The surface this binder covers belongs to an ACT domain-containing protein from Azotobacter chroococcum. It combines a helix with a greasy, leucine-lined face, an exposed strand with backbone free to pair, glycine-containing loops, and a second helix that brings positive charge. The structures and the binding verdicts here are all computed from predicted models; nothing has been measured at the bench.

Target sequence: MRIKILCQNRVGLLRDILDLLLESGVDVVRGEVGGEQGEAIYLACPDLVDQQLQALMPRLKGIGGVSEVEPLPGERRCGDADALPGGFSLDGSLGEIVGRFEKAVLQRLLGEYPSSRLLARRLGVSHTTIANKLRQHGLGRE
Starting binder sequence: SRLKKRFEKHTEKFLKKHPGFKLIDEEFDEKYGEYEIDLEDKEGNILRMDVEEEEEKKKKKKKKRRRRVYESFERASPKFLRYAAELVDIFFNN

Structure prediction before any mutation:
């Protein structure tokens, strides 16, 4: 299971979360600290199940700085695979259509991967490619 | 730059305290104040850090720097997780 922890970051927050999980026998194999405003922690806990998460919920929410803990359902549902994003226009040339989709993807992922290097790694392309695309779509810095 | 040297000092201090880690990659973008590092140890534990600090030359009375800290980590051993927490705290606070 992957979990998203909504939080106000502070010194020691990640340590306190990890100590609680490890103390409770929950393995953590990967994690990310960040989000658009630095208030999200994502943890990959492969052996954690819903019943165990619910049992831990009061203790997790009791950690200073934590406001909410959400299970992530894993991958996108088949519905996302069957349809384009809602409201997505097919007007224009192929380049215009692909460009609008590319911008939407980059804009959404920048909230979780706020640097071009991290975003490039997430998307499987070069850092230079992402930097150029961000600038092209007006999402980069000047 | 002072910002670059400050971030580099943090990395140096961490590596000195934890000699099992090697600095695989280190970059600093002067234009954006963005510092990026990759750390890896011999057990396969991975730490990646991205820190950005916006200069407070804005026309307002805010003199505090706005800092965004991003960390990703991948563990090979459970003891490693405390190093991930230590690194993010170092860059979050300083």
């Amino acid at each position: 299971m992957r979990i998203k922890i909504l939080c106000q970051n502070r010194v020691g927050l990640l340590r306190d979360i990890l100590d609680l999980l490890l103390e409770s026998g929950v393995d953590v194999v990967r994690g990310e600290v960040g989000g658009e405003q630095g208030e999200a922690i994502y943890l990959a806990c492969p052996d954690l199940v819903d019943q165990q998460l619910q049992a831990l919920m009061p203790r997790l929410k009791g950690i200073g700085g934590v406001s909410e803990v959400e299970p992530l359902p894993g991958e996108r549902r088949c519905g996302d695979a069957d349809a384009l994003p809602g409201g997505f226009s097919l007007d224009g040339s192929l380049g215009e259509i692909v460009g609008r989709f590319e911008k939407a993807v980059l804009q959404r992922l920048l909230g979780e991967y706020p640097s071009s290097r991290l975003l490039a790694r997430r998307l499987g392309v070069s850092h230079t490619t992402i930097a150029n695309k961000l600038r092209q779509h007006g999402l980069g810095r000047e | 730059s002072r910002l670059k040297k400050r971030f580099e000092k943090h990395t140096e201090k961490f590596l000195k305290k934890h000699p099992g880690f090697k600095l695989i990659d280190e970059e600093f973008d002067e234009k954006y104040g963005e510092y990026e590092i990759d750390l890896e140890d011999k057990e396969g534990n991975i730490l990646r850090m991205d820190v950005e600090e916006e200069e407070e030359k804005k026309k307002k009375k805010k003199k505090k720097r706005r800092r965004r800290v991003y960390e990703s980590f991948e563990r090979a051993s459970p003891k490693f997780l405390r190093y991930a927490a230590e690194l993010v705290d170092i860059f979050f606070n300083n």

On the target, L14, L18 and L22 form the greasy helix face, with R15 and D19 beside them. The strand runs from V29 to V33, and R117 and R121 supply the positive charge. The starting binder, a minibinder, lays its strand 4 (Y70 to F73) along the target's strand and rests its helix 2 (L81 to N93) against the leucines and the loop from N9 to G12. This starting binder is the first incumbent. Each variant is judged against the incumbent of its moment.

Is binding impaired by D25Q/D50S?

Result: Yes, it is predicted to be impaired, and the incumbent stays. Both swaps remove a negative charge. On strand 3, the binder's D50 hydrogen-bonds to target S115 and packs against L118; D25, on strand 1, has no steady contact. The variant's modelled placement is too uncertain to read new contacts. Losing the aspartate at 50 may contribute, but the two swaps are not separated.

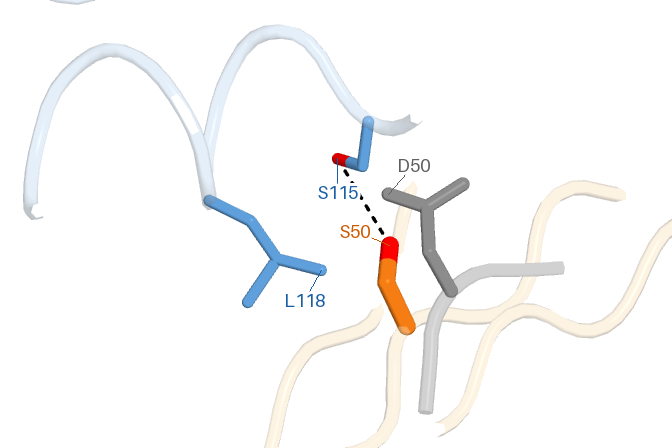
Close-up of D50S with target residues S115 and L118 drawn; the old side chain is gray, the new one orange and the target blue. Here and below, any dashes link polar atoms that lie close in one sampled model; the description keeps to bonds found in a majority of the models.

I only have budget for variants that improve binding. Does Y32R/I37V/R48Y/E71D qualify?

Result: It doesn't; predicted binding goes down, and the incumbent stays. In the incumbent, loop residue Y32 packs on target R141, R48 sits near the like-charged R121, and E71 pairs with V33 through its backbone. I37 has no steady contact. Arginine at 32 would put positive charge near R141, a plausible handicap, but with no dependable pose the blame can't be assigned among four swaps.

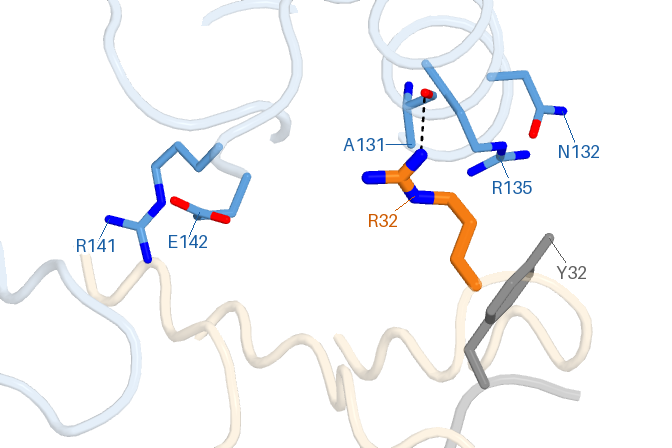
Close-up of Y32R with target residues A131, N132, R135, R141 and E142 drawn.

What's the binding verdict on V69R/A85V?

Result: Unfavorable: weaker binding is predicted, and the incumbent stays. A85 is a small helix 2 residue resting on target L14 and R15, while V69 on strand 4 only grazes V33 and G34. Both replacements are larger, so crowding is a reasonable suspicion. The model gives no trustworthy placement to confirm it, or to say which swap matters more.

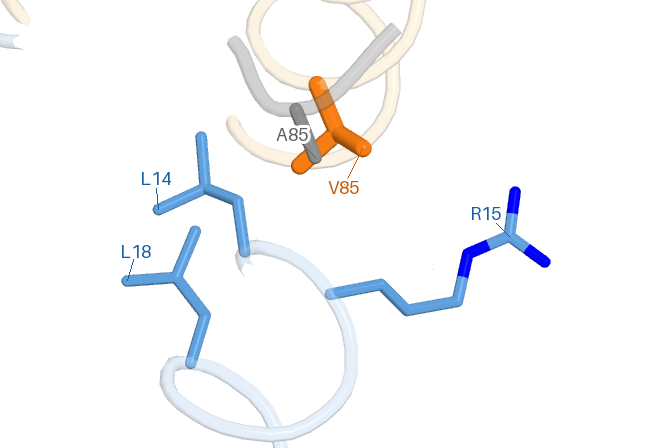
Close-up of A85V with target residues L14, R15 and L18 drawn.

Is the effect of R48H/E71F on affinity positive, negative, or null?

Result: Positive, by prediction, and this variant becomes the incumbent. On strand 3, R48 had faced the like-charged R121; H48 packs on R117 and L118 instead. On strand 4, E71 had offered only a backbone hydrogen bond to V33. F71 packs on L14, R30 and G31, and its backbone now bonds with G31, while V69 takes over the pairing with V33. The whole pose shifts. A plausible reason is that an aromatic ring suits the greasy contact at L14 better than a charged side chain, though the two swaps came together.

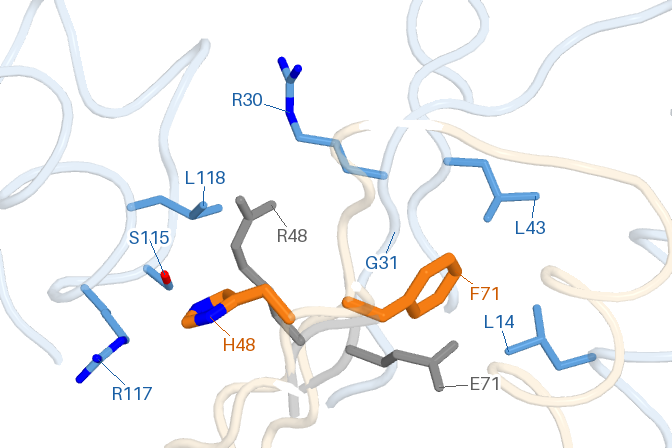
Close-up of E71F and R48H with target residues L14, R30, G31, L43, S115, R117 and L118 drawn.

Compare the K64R/R68K variant with the incumbent: which binds the target more tightly?

Result: Neither; they look equivalent in the prediction, and the incumbent stays. Both swaps keep a positive charge. K68, on strand 4, retains the salt bridge that R68 made with target E32, which may be why little changes. In the loop, R64 loses K64's packing on E36, and a few contacts elsewhere fade without a visible penalty.

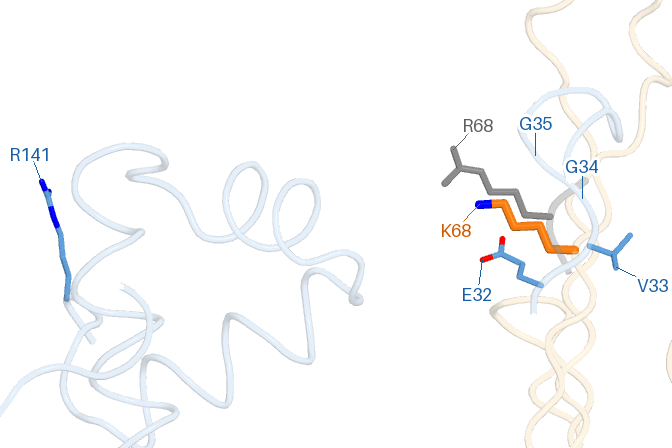
Close-up of R68K with target residues E32, V33, G34, G35 and R141 drawn.

Does K31E/K64Q weaken or strengthen binding to the target?

Result: Neither; it is predicted to hold steady, and the incumbent stays. Both are loop positions. K31 sat near the like-charged R135, and E31 removes that clash of charge without forming a steady contact of its own. Q64 only grazes E36, where K64 had packed. The salt bridge between the binder's E52 and target R141 also disappears. These are probably peripheral contacts, since losing them costs nothing noticeable here.

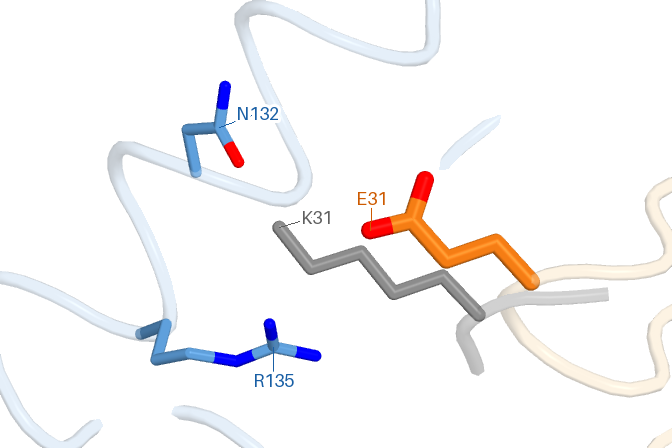
Close-up of K31E with target residues N132 and R135 drawn.

Is binding impaired by R68P/F71L?

Result: Yes, severely, according to the prediction; the incumbent stays. Both swaps fall on strand 4, which lies against the target's strand. R68 forms a salt bridge with E32, and F71 packs on L14, R30 and G31. Proline has no charge for E32 and tends to disrupt strands, so it is a likely contributor. The modelled placement is unreliable, however, and F71L changed at the same time.

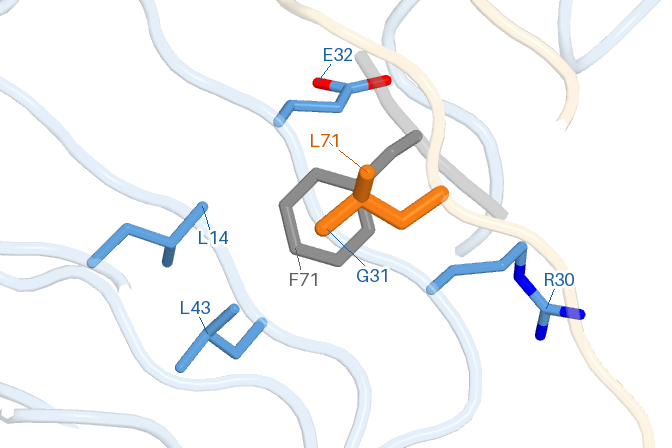
Close-up of F71L with target residues L14, R30, G31, E32 and L43 drawn.

I only have budget for variants that improve binding. Does H48R/F71L/S72A/Y83D qualify?

Result: It doesn't; predicted binding goes down, and the incumbent stays. L71 merely grazes G31, where F71 had packed on L14, R30 and G31 and paired with G31. R48 again sits near the like-charged R121, and A72 loses S72's contacts with R30 and L118. Position 83, on helix 2, touches nothing steadily either way. The pose shifts and brings new salt bridges from E34 to R117 and E36 to R121, yet these don't rescue the prediction. Leucine's smaller, non-aromatic side chain may fill the site at 71 less well, but it isn't tested alone.

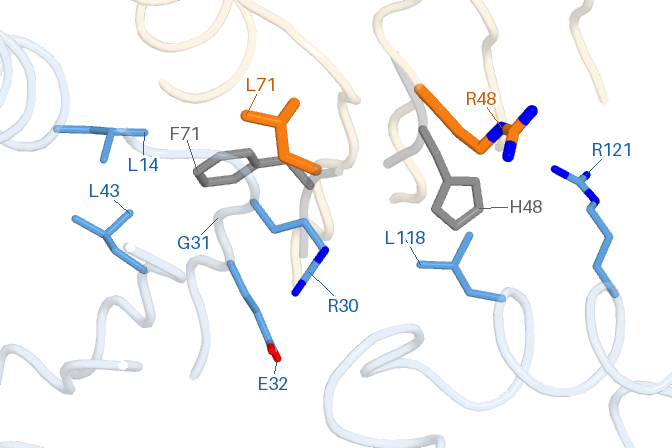
Close-up of F71L and H48R with target residues L14, R30, G31, E32, L43, L118 and R121 drawn.

What's the binding verdict on E12K/F92M?

Result: Favorable: stronger binding is predicted, and this variant becomes the incumbent. Position 12, on helix 1, has no steady contact before or after. Near the end of helix 2, F92 had packed on V33, G34, Q37 and G38, whereas M92 keeps only V33. The side chain of R66 gains a hydrogen bond to the backbone of E36, and R68 packs on G34 and G35. Salt bridges from D25 to R117 and from D38 to R121 vanish. With gains and losses this mixed, the contacts don't explain the improvement.

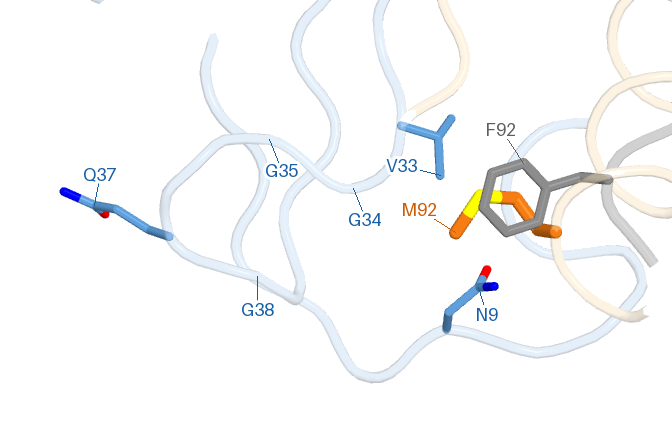
Close-up of F92M with target residues N9, V33, G34, G35, Q37 and G38 drawn.

Is the effect of E27Q/D38Q/E52H/V88Y on affinity positive, negative, or null?

Result: Negative, and by a wide margin in the prediction; the incumbent stays. Three swaps strip negative charge from the strands, and H52 gives up E52's salt bridge with R141. On helix 2, Y88 keeps V88's packing on L14 and V33 and even adds a hydrogen bond to N9. Removing so much negative charge near an arginine-rich surface may hurt, but the variant can't show which swap does the damage.

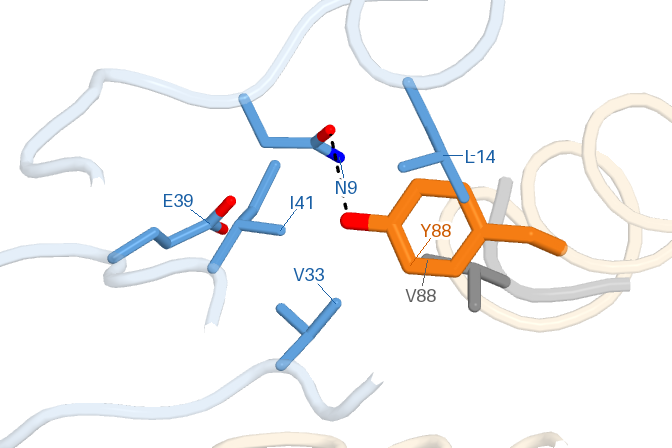
Close-up of V88Y with target residues N9, L14, V33, E39 and I41 drawn.

Compare the R66G/R82N variant with the incumbent: which binds the target more tightly?

Result: The incumbent does, by prediction, and it stays. Glycine at 66, on strand 4, has no side chain to replace R66's hydrogen bond to the backbone of E36. On helix 2, N82 is uncharged and only grazes D19, where R82 had made a salt bridge. Losing these two arginines' polar contacts is a likely reason, with the shares unknown.

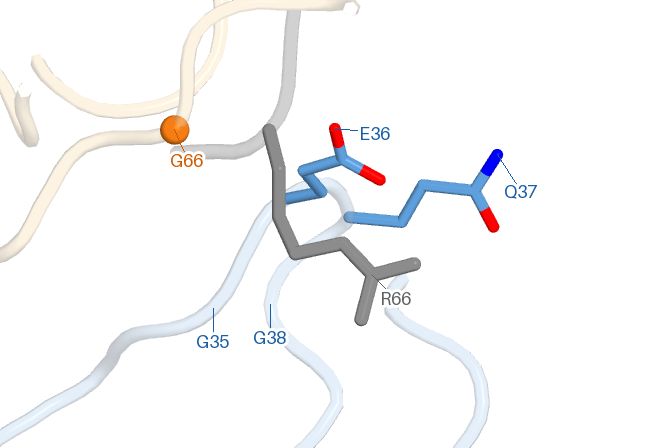
Close-up of R66G with target residues G35, E36, Q37 and G38 drawn.

Does S72P/L81K/R82K/D89E weaken or strengthen binding to the target?

Result: It weakens it greatly, by prediction, and the incumbent stays. S72 lies on the pairing strand and packs on R30. On helix 2, L81 packs on L18, L22 and V28, R82 pairs with D19, and D89 packs on V11 and bonds to the backbone of G12. K82 and E89 preserve charge, while P72 risks disturbing the strand. That makes proline a suspect, but the uncertain pose leaves the matter open.

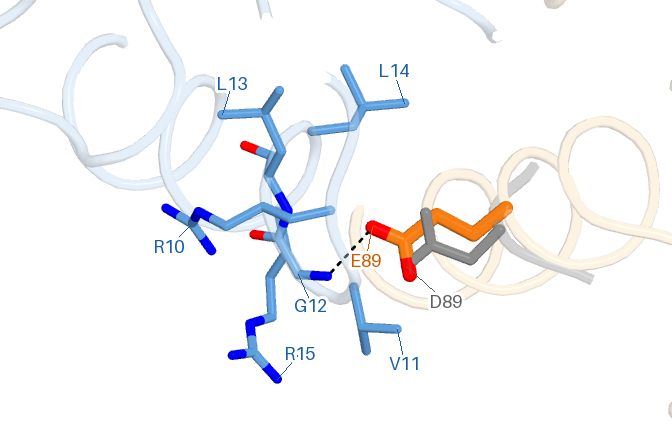
Close-up of D89E with target residues R10, V11, G12, L13, L14 and R15 drawn.

Is binding impaired by D89E/M92F?

Result: Yes, strongly impaired in the prediction, and the incumbent stays. Locally, things look richer: E89 bonds to the backbones of G12 and L13, and F92 spreads from V33 onto G34, Q37 and G38. Meanwhile R66 loses its bond to the backbone of E36, and R68 loses its packing on G34 and G35. The contacts don't account for so large a drop.

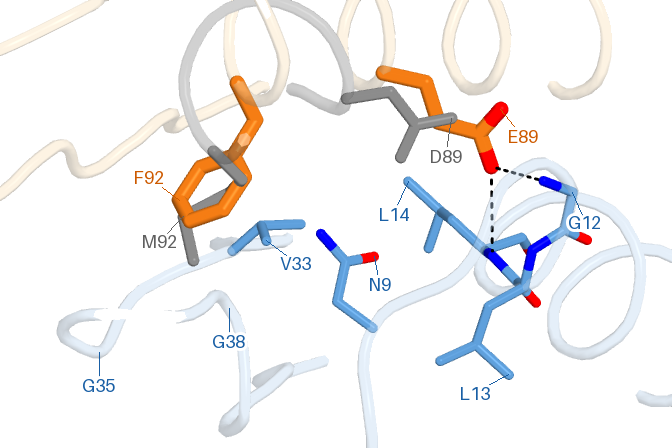
Close-up of M92F and D89E with target residues N9, G12, L13, L14, V33, G35 and G38 drawn.

I only have budget for variants that improve binding. Does D25S/R67Y/V69R/E74Y qualify?

Result: It doesn't; predicted binding goes down sharply, and the incumbent stays. None of the four new side chains gains a steady contact. R69 keeps the backbone pairing with V33, so that pairing alone isn't enough. Two negative charges, D25 and E74, are gone from a binder facing R117 and R121, which may matter, though the swaps aren't separated.

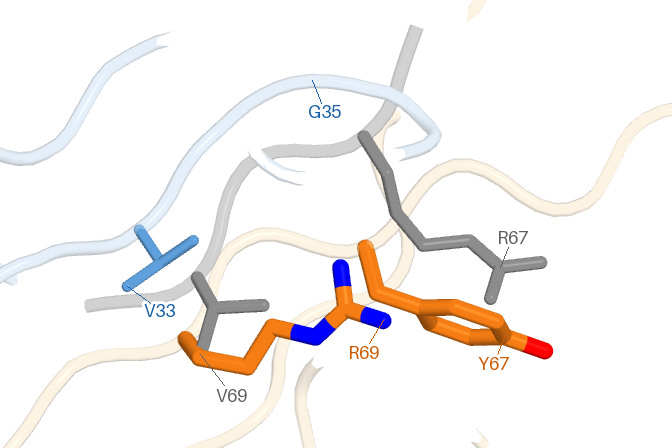
Close-up of V69R and R67Y with target residues V33 and G35 drawn.

What's the binding verdict on D50L/M92F?

Result: Indifferent: no real change is predicted, and the incumbent stays. L50 packs on L118, a sensible greasy match, where D50 had only grazed S115. F92 packs on V33, G34 and G38. H48 also gains contact with R121, while D89 loses its packing on V11. The gains and losses may offset one another.

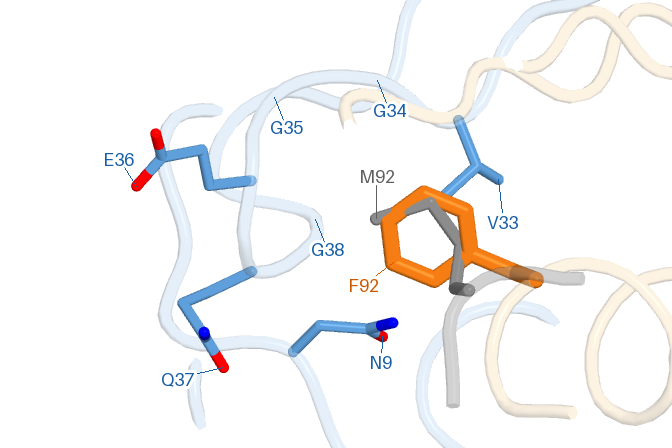
Close-up of M92F with target residues N9, V33, G34, G35, E36, Q37 and G38 drawn.

Is the effect of K79E/M92F on affinity positive, negative, or null?

Result: Negative, by prediction, and the incumbent stays. Position 79, on helix 2, touches nothing steadily with either residue. F92 again covers more of the target than M92, reaching G34, Q37 and G38, but R66 and R68 lose their contacts with E36, G34 and G35. Those losses may outweigh the added packing; K79E can't be excluded as a cause.

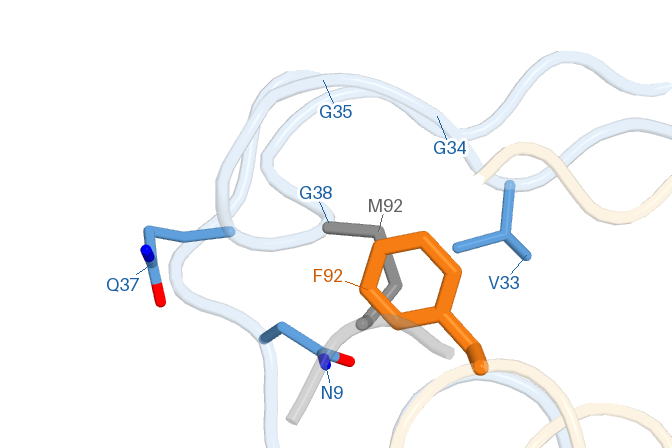
Close-up of M92F with target residues N9, V33, G34, G35, Q37 and G38 drawn.

Compare the D29N/H48S/E74W/V88F variant with the incumbent: which binds the target more tightly?

Result: The incumbent does, by a large predicted margin, and it stays. Only V88 had steady contacts, with L14 and V33 from helix 2. Phenylalanine is greasy too, but much bulkier, so it may not fit there. The model can't place this variant dependably, and the other three swaps remain possible causes.

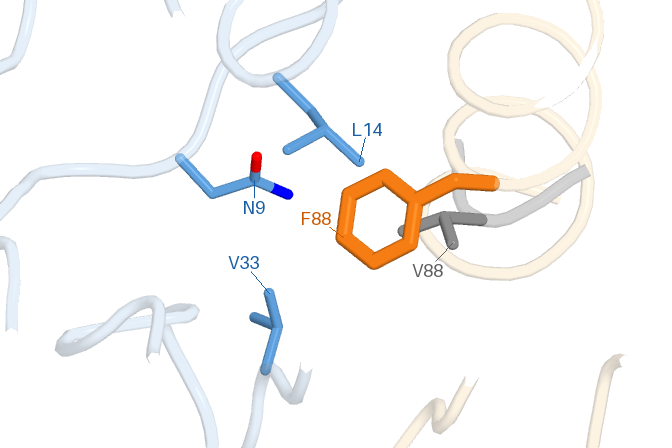
Close-up of V88F with target residues N9, L14 and V33 drawn.

Does Y70I/L81K/Y83N/D89E weaken or strengthen binding to the target?

Result: It strengthens it, by prediction, and this variant becomes the incumbent. On helix 2, K81 gives up L81's packing on L18 and V28 but keeps L22, and adds a salt bridge with D27 and a hydrogen bond to the backbone of V28. E89 bonds to the backbones of G12, L13 and L14, where D89 had reached only G12. I70, on strand 4, keeps E32 but drops P114, and position 83 stays free of steady contact. The pose shifts too. The new polar contacts at 81 and 89 plausibly help, without proof of either one's share.

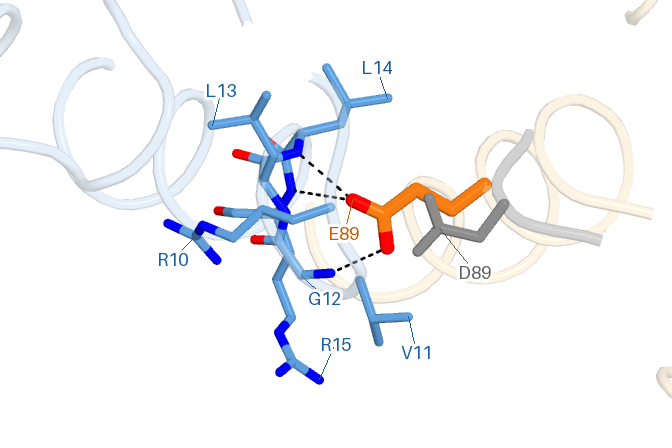
Close-up of D89E with target residues R10, V11, G12, L13, L14 and R15 drawn.

Is binding impaired by K64R/E86D?

Result: No, it's predicted to be preserved, neither better nor worse, and the incumbent stays. R64, in the loop, gains a salt bridge with E36, and D86, on helix 2, gains one with R15. R82 loses its packing on R15. The contacts don't explain why two new salt bridges bring no benefit.

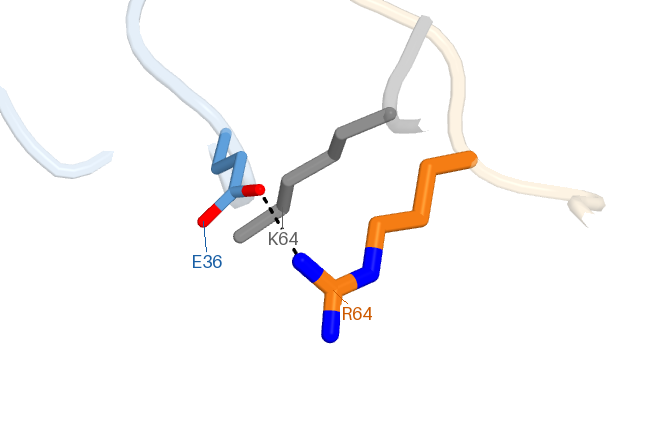
Close-up of K64R with target residue E36 drawn and the old binder laid onto the new pose.

The overall best is therefore the Y70I/L81K/Y83N/D89E variant, which also carries R48H, E71F, E12K and F92M. It is predicted to bind far better than the starting design, with a confidently modelled interface.

Final binder sequence: SRLKKRFEKHTKKFLKKHPGFKLIDEEFDEKYGEYEIDLEDKEGNILHMDVEEEEEKKKKKKKKRRRRVIFSFERASPKFKRNAAELVEIFMNN

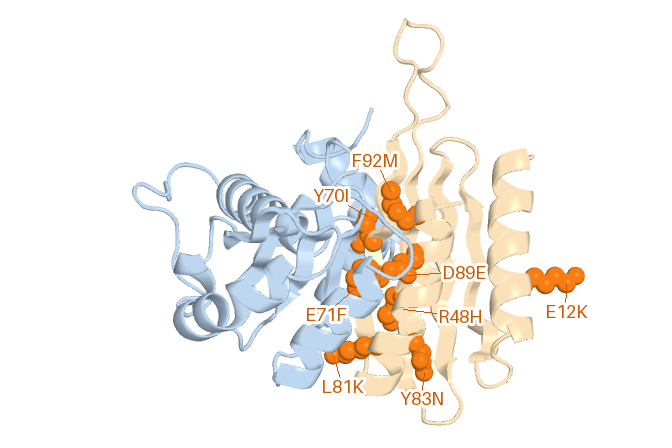
The whole final complex, with the target pale blue, the binder pale orange and the side chains that differ from the start shown as orange spheres.

What does this target want from a binder? The predictions favor a strand that pairs with V29 to V33, with phenylalanine at 71 against L14, R30 and G31. Leucine there appears only in weaker variants, always with other swaps. Keep position 69 modest in size: arginine features in two losing combinations. Avoid proline in this strand, a caution that rests on mixed variants.

On helix 2, small A85 and V88 suit the surface around L14, and bulkier replacements come with losses. Arginine at 82 answers D19, lysine at 81 can reach D27, and glutamate at 89 can bond to the backbone from G12 to L14. Neither K81 nor E89 is a guarantee, since both also occur in failed combinations. Methionine at 92 is a sound default; phenylalanine covers more surface but never improves the prediction.

Facing R117 and R121, the predictions favor acidic residues such as D25, E27 and E36, with histidine rather than arginine at 48. At 68, a positive charge answers E32. Position 64 is forgiving: lysine, arginine and glutamine all appear without a clear change. Above all, judge the whole interface, because an added contact does not reliably bring stronger predicted binding.